A phenylalanine sits on a loop at the edge of this binding site, beside a hydrophobic patch of helices with charged residues around its rim. The site belongs to a DNA-binding MarR family transcriptional regulator from Brevundimonas, the target of an 82-residue helical minibinder. All structures and binding effects described here were computed, not measured.

Target sequence: MPNFAVTPQDYPGAVPGDFRLRSMDMAAAIQIARASAPAMTLTQLAVFLTIASEEGLRLKDLCARTRESQATISRSVGLLTTTGYRGTRKSGYGLVALLGDLNDGRVRRAALTADGRRLFAEIECAFQ

Starting binder: MKEEEKKEFIREVLEEGEKEVEEILKKNLSPKQLMREVLILFVKMLQPLQKYGFSPDTVAKVLQEFVEWAGEKIPKVERKKN

Here is the predicted structure of the unmutated complex.
């Protein structure tokens, strides 16, 4: 896997104390996610972060937010759950749970598990 | 991919990213929510660069330029550290 991290000497203005975007903070956030789920793709990470930013989205809403196909979302969400994609694998990441909708039990909405919330909190710590 | 096509692809990725930052800023998000949206954007921008096999040096340069640009556009908020 290529390493996208940028060292502090490659980025002038390192270590300001204010709220500021830095490439090192973004790289650290991505590395925290990769350390916890090494097989997770960038697409799966984007889907995870989208769910973390707004729990309760339907899978169709995720397609719109991420601009990914239904097939990609279904597979990514499946791999993010505890059981993995359609039960052929027992190595799902366990970061997401699919919940039934209150008005229509056939509709599934995505939310974080406790592990997912823990990972997201660690990722957020990379910004301070 | 030809060199000119690579440059055009990078330009398109940056332009799309710039538009998305402007839309994020219009949402008047809290600083924490803003960082979440920007992180999601960064992850989405990396995917096409990796898919098309750009070198790690090129990817790092593109990200550094975008982060520096985005940092100038995002309002600085004085934050009291506990």
């Amino acid at each position: 896997m290529p390493n996208f991290a940028v060292t502090p000497q490659d980025y002038p203005g390192a270590v300001p104390g204010d709220f500021r975007l830095r490439s090192m903070d973004m790289a650290a956030a991505i590395q925290i996610a990769r350390a916890s789920a090494p097989a997770m793709t960038l697409t799966q990470l984007a889907v995870f972060l989208t769910i973390a930013s707004e729990e309760g989205l339907r899978l169709k809403d995720l397609c719109a937010r991420t601009r990914e196909s239904q097939a990609t979302i279904s597979r990514s969400v499946g791999l993010l759950t505890t059981t993995g994609y359609r039960g052929t694998r027992k190595s799902g990441y366990g970061l997401v749970a699919l919940l039934g909708d209150l008005n229509d039990g056939r509709v599934r909405r995505a939310a974080l598990t406790a592990d997912g919330r823990r990972l997201f909190a660690e990722i957020e710590c990379a910004f301070q | 991919m030809k060199e000119e096509e690579k440059k055009e692809f990078i330009r398109e990725v940056l332009e799309e990213g710039e538009k998305e930052v402007e839309e994020i800023l219009k949402k008047n998000l809290s600083p924490k929510q803003l960082m979440r949206e920007v992180l999601i954007l960064f992850v989405k921008m990396l995917q096409p660069l990796q898919k098309y096999g750009f070198s790690p040096d090129t990817v790092a340069k593109v990200l550094q330029e975008f982060v520096e640009w985005a940092g100038e556009k995002i309002p600085k908020v004085e934050r009291k550290k506990n």

The binder's second helix lay across the patch and reached that phenylalanine, target Phe19, with helices 1 and 3 adding further contacts. A script chose the replacements, which always refer to the binder, and each variant was built from and compared with the running best.

The first variant was Q50Y+E78L. Gln50, on helix 2, rested against target Phe4 and Leu42, while Glu78, on helix 3, had no lasting partner. The pair was predicted to improve binding greatly and became the running best. Tyr50 only grazed Leu42 and Leu78 made no steady contact, but the binder shifted, bringing its Leu34 and Ile74 against target Phe19 and giving up a salt bridge to target Glu124. The repositioning may have mattered more than either new side chain's contacts.

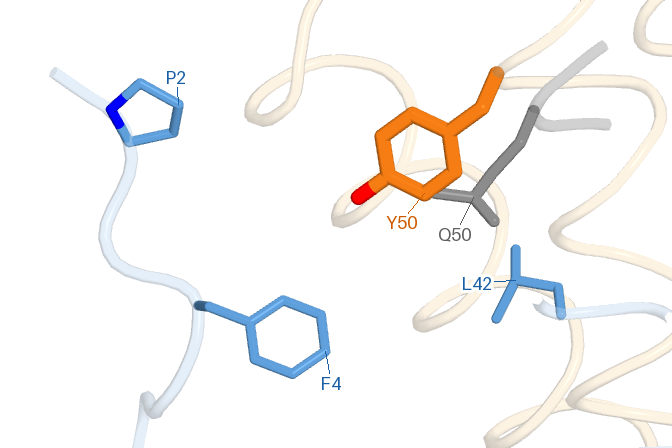
Q50Y, with the old side chain in gray, the new one in orange, and target Pro2, Phe4 and Leu42 in blue. Each close-up shows one of several predicted models, with close polar atoms joined by dashes; a bond that most other predictions lack is treated as absent in the text.

L34I+V38A+L39Q changed helix 2, where Leu34 touched target Phe19, Val38 met target Leu21, and Leu39 nestled among target Met26, Ala29, Leu49 and Phe127. This variant underperformed badly in silico. It could not be placed reliably on the target, plausibly because burying a polar amide among hydrophobic residues is costly and alanine fills less space than valine.

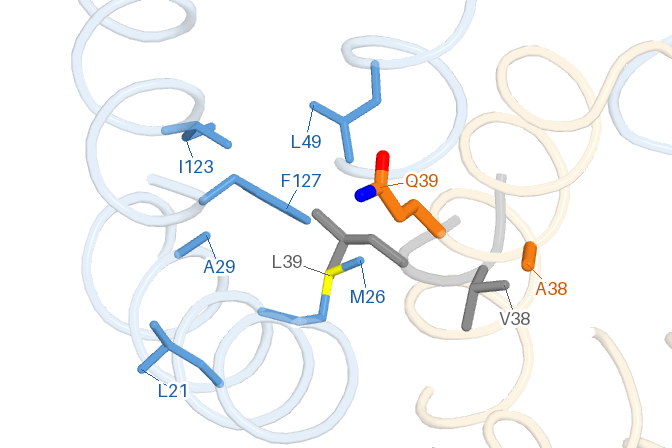
L39Q and V38A among target Leu21, Met26, Ala29, Leu49 and Phe127.

In L34Q+Q47L+R79N, the outgoing Leu34 contacted target Phe19, and Gln47, on helix 2, leaned on target Leu42 while hydrogen-bonding to target Thr43. Binder Arg79 had no steady partner. The replacements were predicted to destabilize the complex severely. No dependable arrangement emerged; putting a polar group beside an aromatic ring and removing a hydrogen bond could both have contributed.

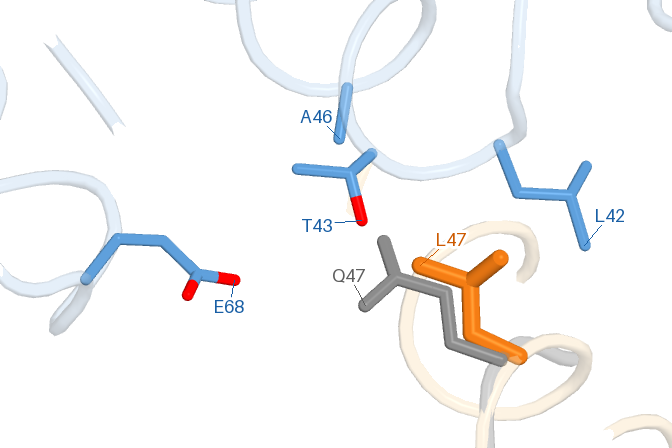
Q47L overlaid on the earlier design's pose, near target Leu42, Thr43, Ala46 and Glu68.

K32R+L39E+Q64N replaced Leu39 in its hydrophobic pocket, along with Lys32, which brushed target Glu124, and Gln64, which skimmed target Val6, Tyr11 and Ser23. The result was expected to be a far weaker binder. Its position was uncertain, and the likeliest culprit was glutamate, whose charge is poorly accommodated in a nonpolar pocket.

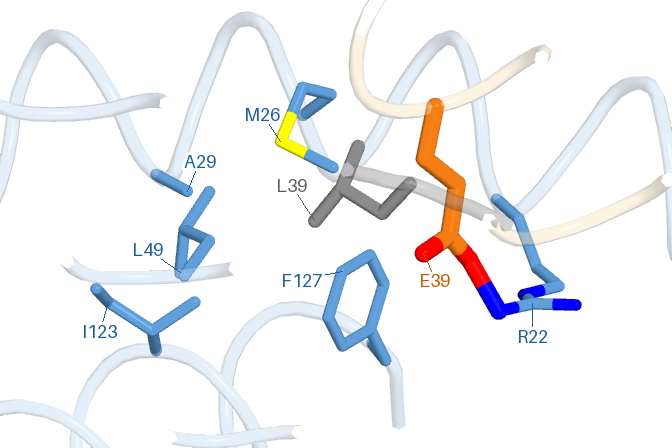
L39E with target Met26, Ala29, Leu49, Ile123 and Phe127.

M35N+L39V paired the same pocket position with Met35, one turn earlier, which lay against target Phe19, Arg20, Leu21 and Phe127. Binding was predicted to be sharply impaired, and no trustworthy complex formed. Valine is hydrophobic but shorter than leucine, and asparagine is small and polar, so both may have left gaps.

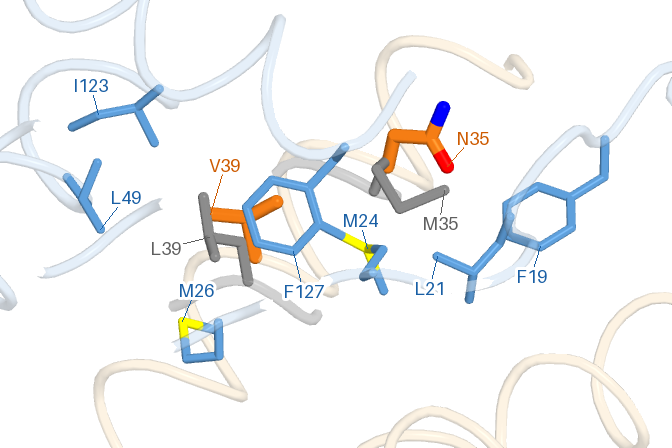
L39V and M35N with target Phe19, Leu21, Met26, Leu49 and Phe127.

Next came E37K+Q64M+I74E. Binder Glu37 formed a salt bridge with target Arg65, Gln64 made only glancing contacts, and Ile74 sat against target Phe19. The variant fell far short of the running best in silico. With no reliable placement, the reasons are guesses: lysine could repel the arginine, and glutamate would be a poor neighbor for the ring.

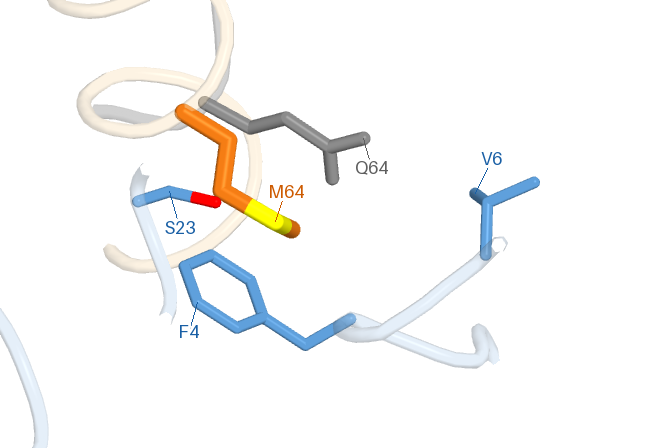
Q64M overlaid on the earlier design's pose, near target Phe4, Val6 and Ser23.

E68D+P75E altered helix 3, where Glu68 touched target Tyr11 and Pro75 touched target Val15. Predicted binding was essentially unchanged, and the running best stayed. Asp68 lost its contact, while Glu75 met target Pro16 and binder Leu78 reached target Phe19, so small gains and losses perhaps cancelled.

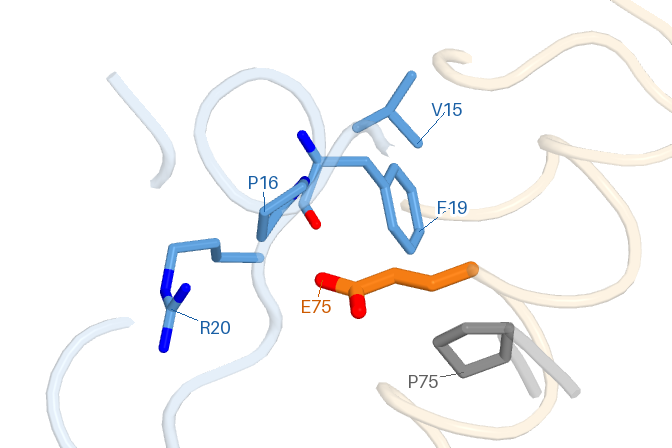
P75E beside target Val15, Pro16, Phe19 and Arg20.

Q47H+K61R exchanged the glutamine beside target Leu42 and Thr43, plus a helix 3 lysine with no lasting contact. Together they were predicted to destabilize the complex greatly. His47 kept the hydrogen bond but lost touch with Leu42, and Arg61 found no partner. Possibly the rigid ring could not lie along the leucine as glutamine had.

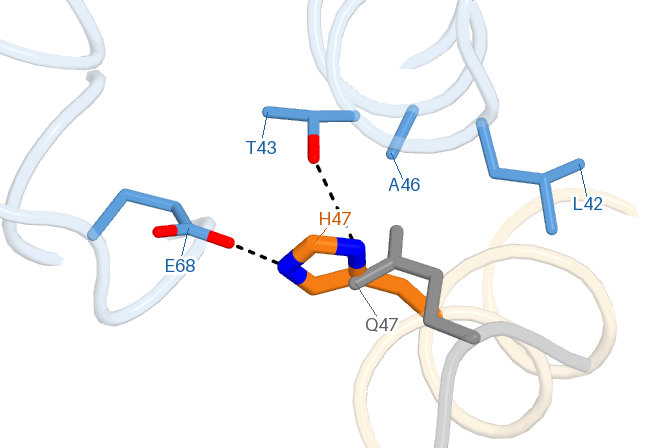
Q47H near target Leu42, Thr43, Ala46 and Glu68.

K32R+M35K+P56E involved Lys32, in faint contact with target Glu124; Met35, between the target's Phe19 loop and Phe127; and Pro56, which had no steady partner. The variant strongly outperformed the running best in silico and took its place. Arg32 formed a salt bridge with Glu124 and touched target Gln128. Lys35 retained both phenylalanines, reached Gln128 and hydrogen-bonded to the backbone of target Arg20, while Glu56 stayed unengaged. Lysine's carbon chain probably stood in for methionine while its tip added a polar anchor, though the credit cannot be divided.

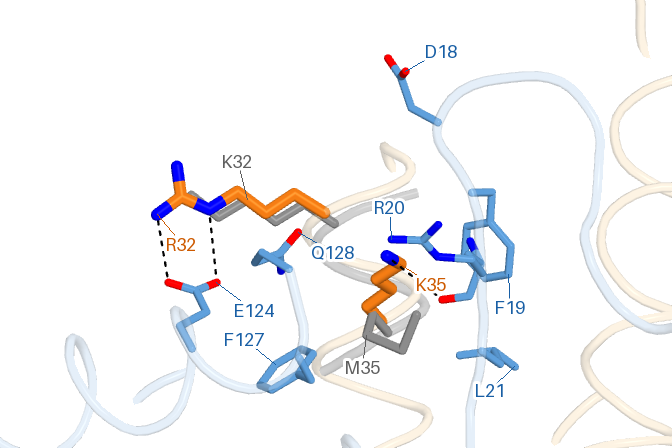
M35K and K32R with target Phe19, Arg20, Glu124, Phe127 and Gln128.

L39W+I40V changed the pocket leucine and its neighbor Ile40, both in contact with target Leu49. This was expected to be a much weaker binder. It settled into no convincing position, perhaps because tryptophan overfilled the pocket while valine offered less surface next to it.

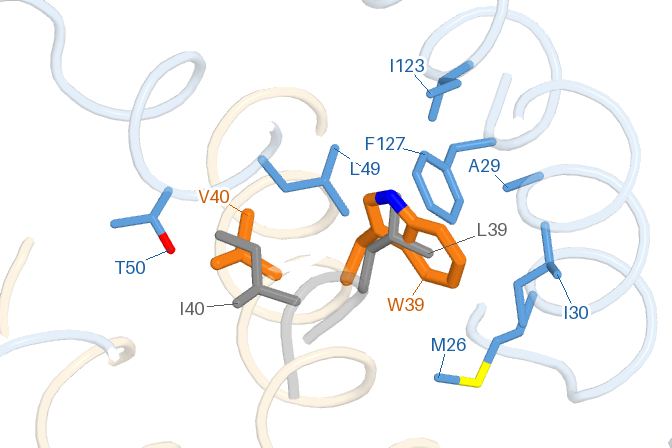
L39W and I40V among target Met26, Ala29, Leu49, Thr50 and Phe127.

Before E20R+V67L+A70T, Glu20 on helix 1 paired with target Arg67; on helix 3, Val67 fitted against target Leu21, Arg22 and Ser23, and Ala70 grazed that leucine. The replacements were predicted to impair binding severely. The new arginine faced a like charge in Arg67, Leu67 now met target Ser23 and Met26, and Thr70 remained marginal. Binder Lys35 also lost its hydrogen bond. Repulsion and a disturbed loop fit were both plausible causes.

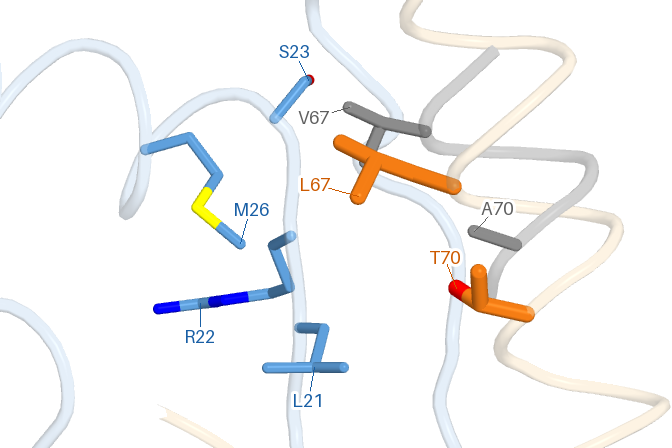
V67L and A70T beside target Leu21, Arg22, Ser23 and Met26.

E20D+Q47S+I74T shortened the binder's partners for target Arg67, Leu42 and Phe19, respectively. In silico, it underperformed by a wide margin. Asp20 kept the salt bridge and Ser47 the hydrogen bond to target Thr43, but serine missed Leu42 and Thr74 scarcely reached Phe19. The binder shifted and its Lys35 lost the backbone bond, suggesting that the surviving polar links could not make up for looser packing.

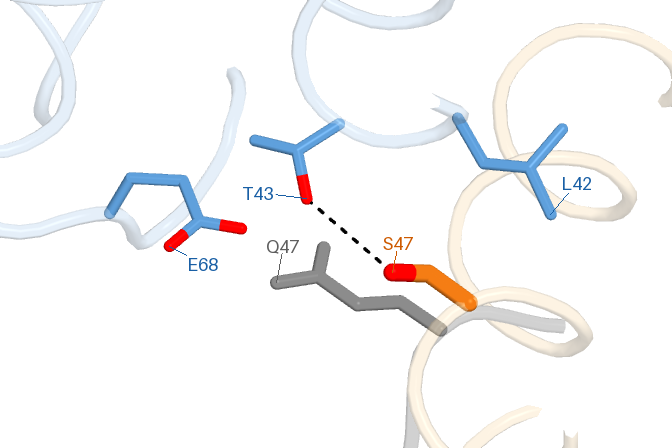
Q47S near target Leu42, Thr43 and Glu68.

E16D+V67A trimmed Glu16, another helix 1 partner of target Arg67, and Val67, which lay along target Leu21 through Ser23. The complex was predicted to be much less stable. Asp16 lost its salt bridge and Ala67 retained only Ser23, so both were probably too short.

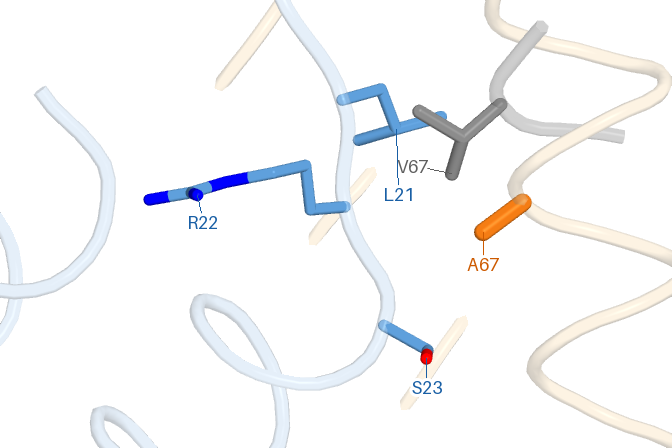
V67A beside target Leu21, Arg22 and Ser23.

R32H+Q47N+R79M replaced the arginine bridging to target Glu124, the glutamine at target Leu42 and Thr43, and an arginine brushing target Pro16. It was expected to be a weaker binder. His32 substituted a hydrogen bond for the salt bridge, Asn47 held Thr43 but not Leu42, and Met79 had no steady contact. Binder Lys35 lost its backbone bond too, and these losses apparently outweighed a new contact between binder Phe42 and target Ser23.

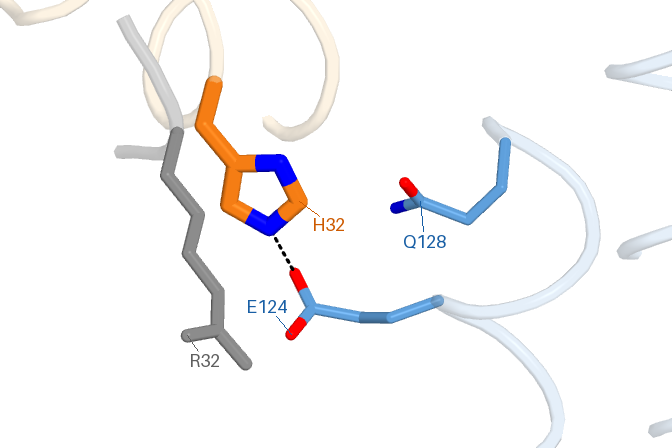
R32H with target Glu124 and Gln128.

R32L+K35H changed the residues that bridged to target Glu124 and bonded to the backbone of target Arg20. Predicted binding was heavily impaired. Leu32 hardly reached Glu124, and His35 merely skimmed target Phe19 and Leu21. This end of helix 2 seemed to suit long, flexible side chains.

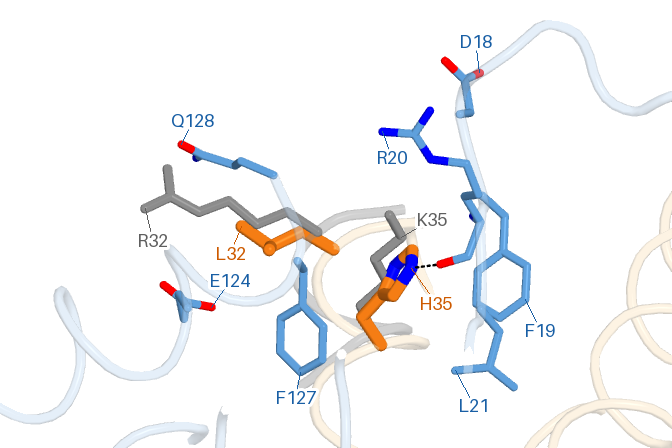
K35H and R32L with target Phe19, Arg20, Leu21, Glu124 and Phe127.

E37D+Q47K altered the salt-bridge partner of target Arg65 and, again, the glutamine against target Leu42. The pair was predicted to destabilize the complex substantially. Lys47 kept the bond to target Thr43 and gained a salt bridge with target Glu68, but left Leu42, while Asp37 lost Arg65. The new charge pair seemingly could not repay those losses.

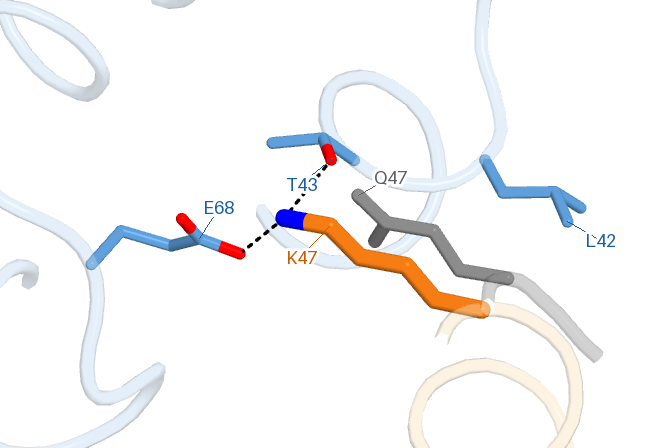
Q47K near target Leu42, Thr43 and Glu68.

In K44M+P75E, the original Lys44 on helix 2 lightly touched target Ala46, Arg65 and Thr66, and Pro75 rested on target Val15 and Phe19. The variant was predicted to improve binding and became the running best. Met44 settled against Thr66, binder Lys35 added a hydrogen bond to the backbone of target Phe127, and Glu75 sat near the like-charged target Asp18. Removing a positive charge near Arg65 may have helped. P75E had earlier appeared in a neutral variant, which hints at Met44 as the source without isolating it.

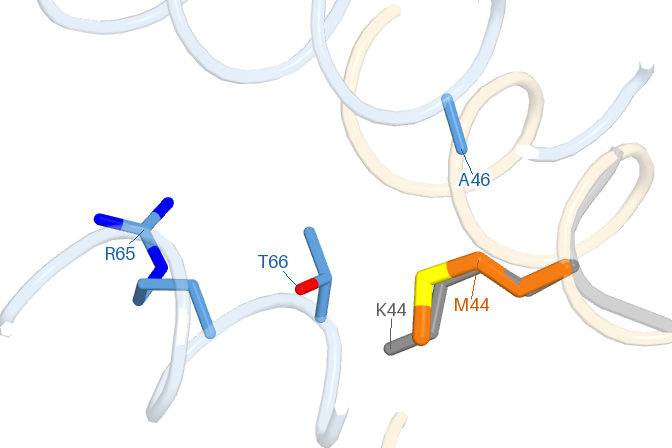
K44M beside target Ala46, Arg65 and Thr66.

L39W+I40Y+E72T put aromatic rings in place of Leu39 and Ile40, both against target Leu49, and changed the unengaged Glu72 on helix 3. It greatly underperformed in silico. No credible binding arrangement appeared, consistent with crowding in and around the pocket.

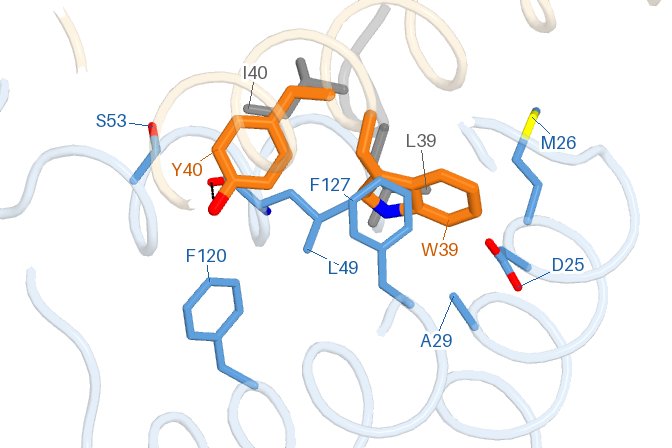
L39W and I40Y among target Met26, Ala29, Leu49, Ser53, Phe120 and Phe127.

The overall best design carried K32R+M35K+K44M+Q50Y+P56E+P75E+E78L. It was expected to be a far stronger binder than the start, and its interface was predicted with confidence.

Final binder: MKEEEKKEFIREVLEEGEKEVEEILKKNLSPRQLKREVLILFVMMLQPLYKYGFSEDTVAKVLQEFVEWAGEKIEKVLRKKN

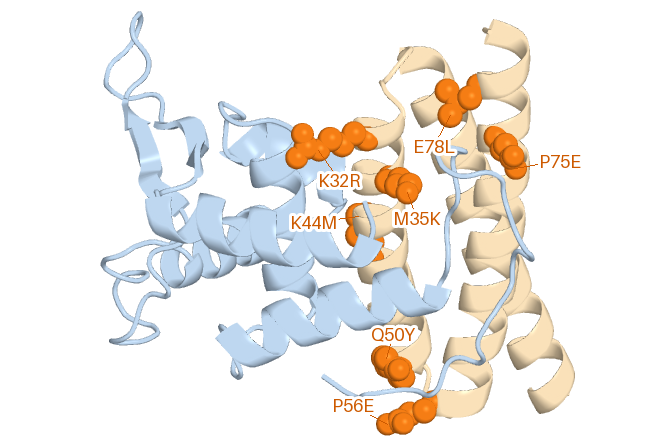
The final complex, with the target in pale blue, the binder in pale orange and side chains that differ from the start as orange spheres.

For this target, the predictions favored a hydrophobic stripe along binder helix 2, including Val38, Leu39, Ile40, Phe42, Val43 and Met44. Leucine suited position 39, among target Met26, Ala29, Leu49 and Phe127: smaller, larger, polar and charged alternatives all fared poorly, though always alongside other replacements. The target's Phe19 loop was best served by nonpolar partners such as binder Leu34, Val67 and Ile74.

Around that core, the predictions favored polar side chains with enough reach: arginine at 32 for target Glu124, lysine at 35 to lie along the phenylalanines and bond to the target backbone, and glutamates at 16, 20 and 37 for target Arg67 and Arg65. At 47, only glutamine was seen to engage both target Leu42 and Thr43. The changes to avoid were charge or extra bulk in the central pocket, positive charges in place of those glutamates, and shorter side chains that preserve a hydrogen bond at the expense of packing.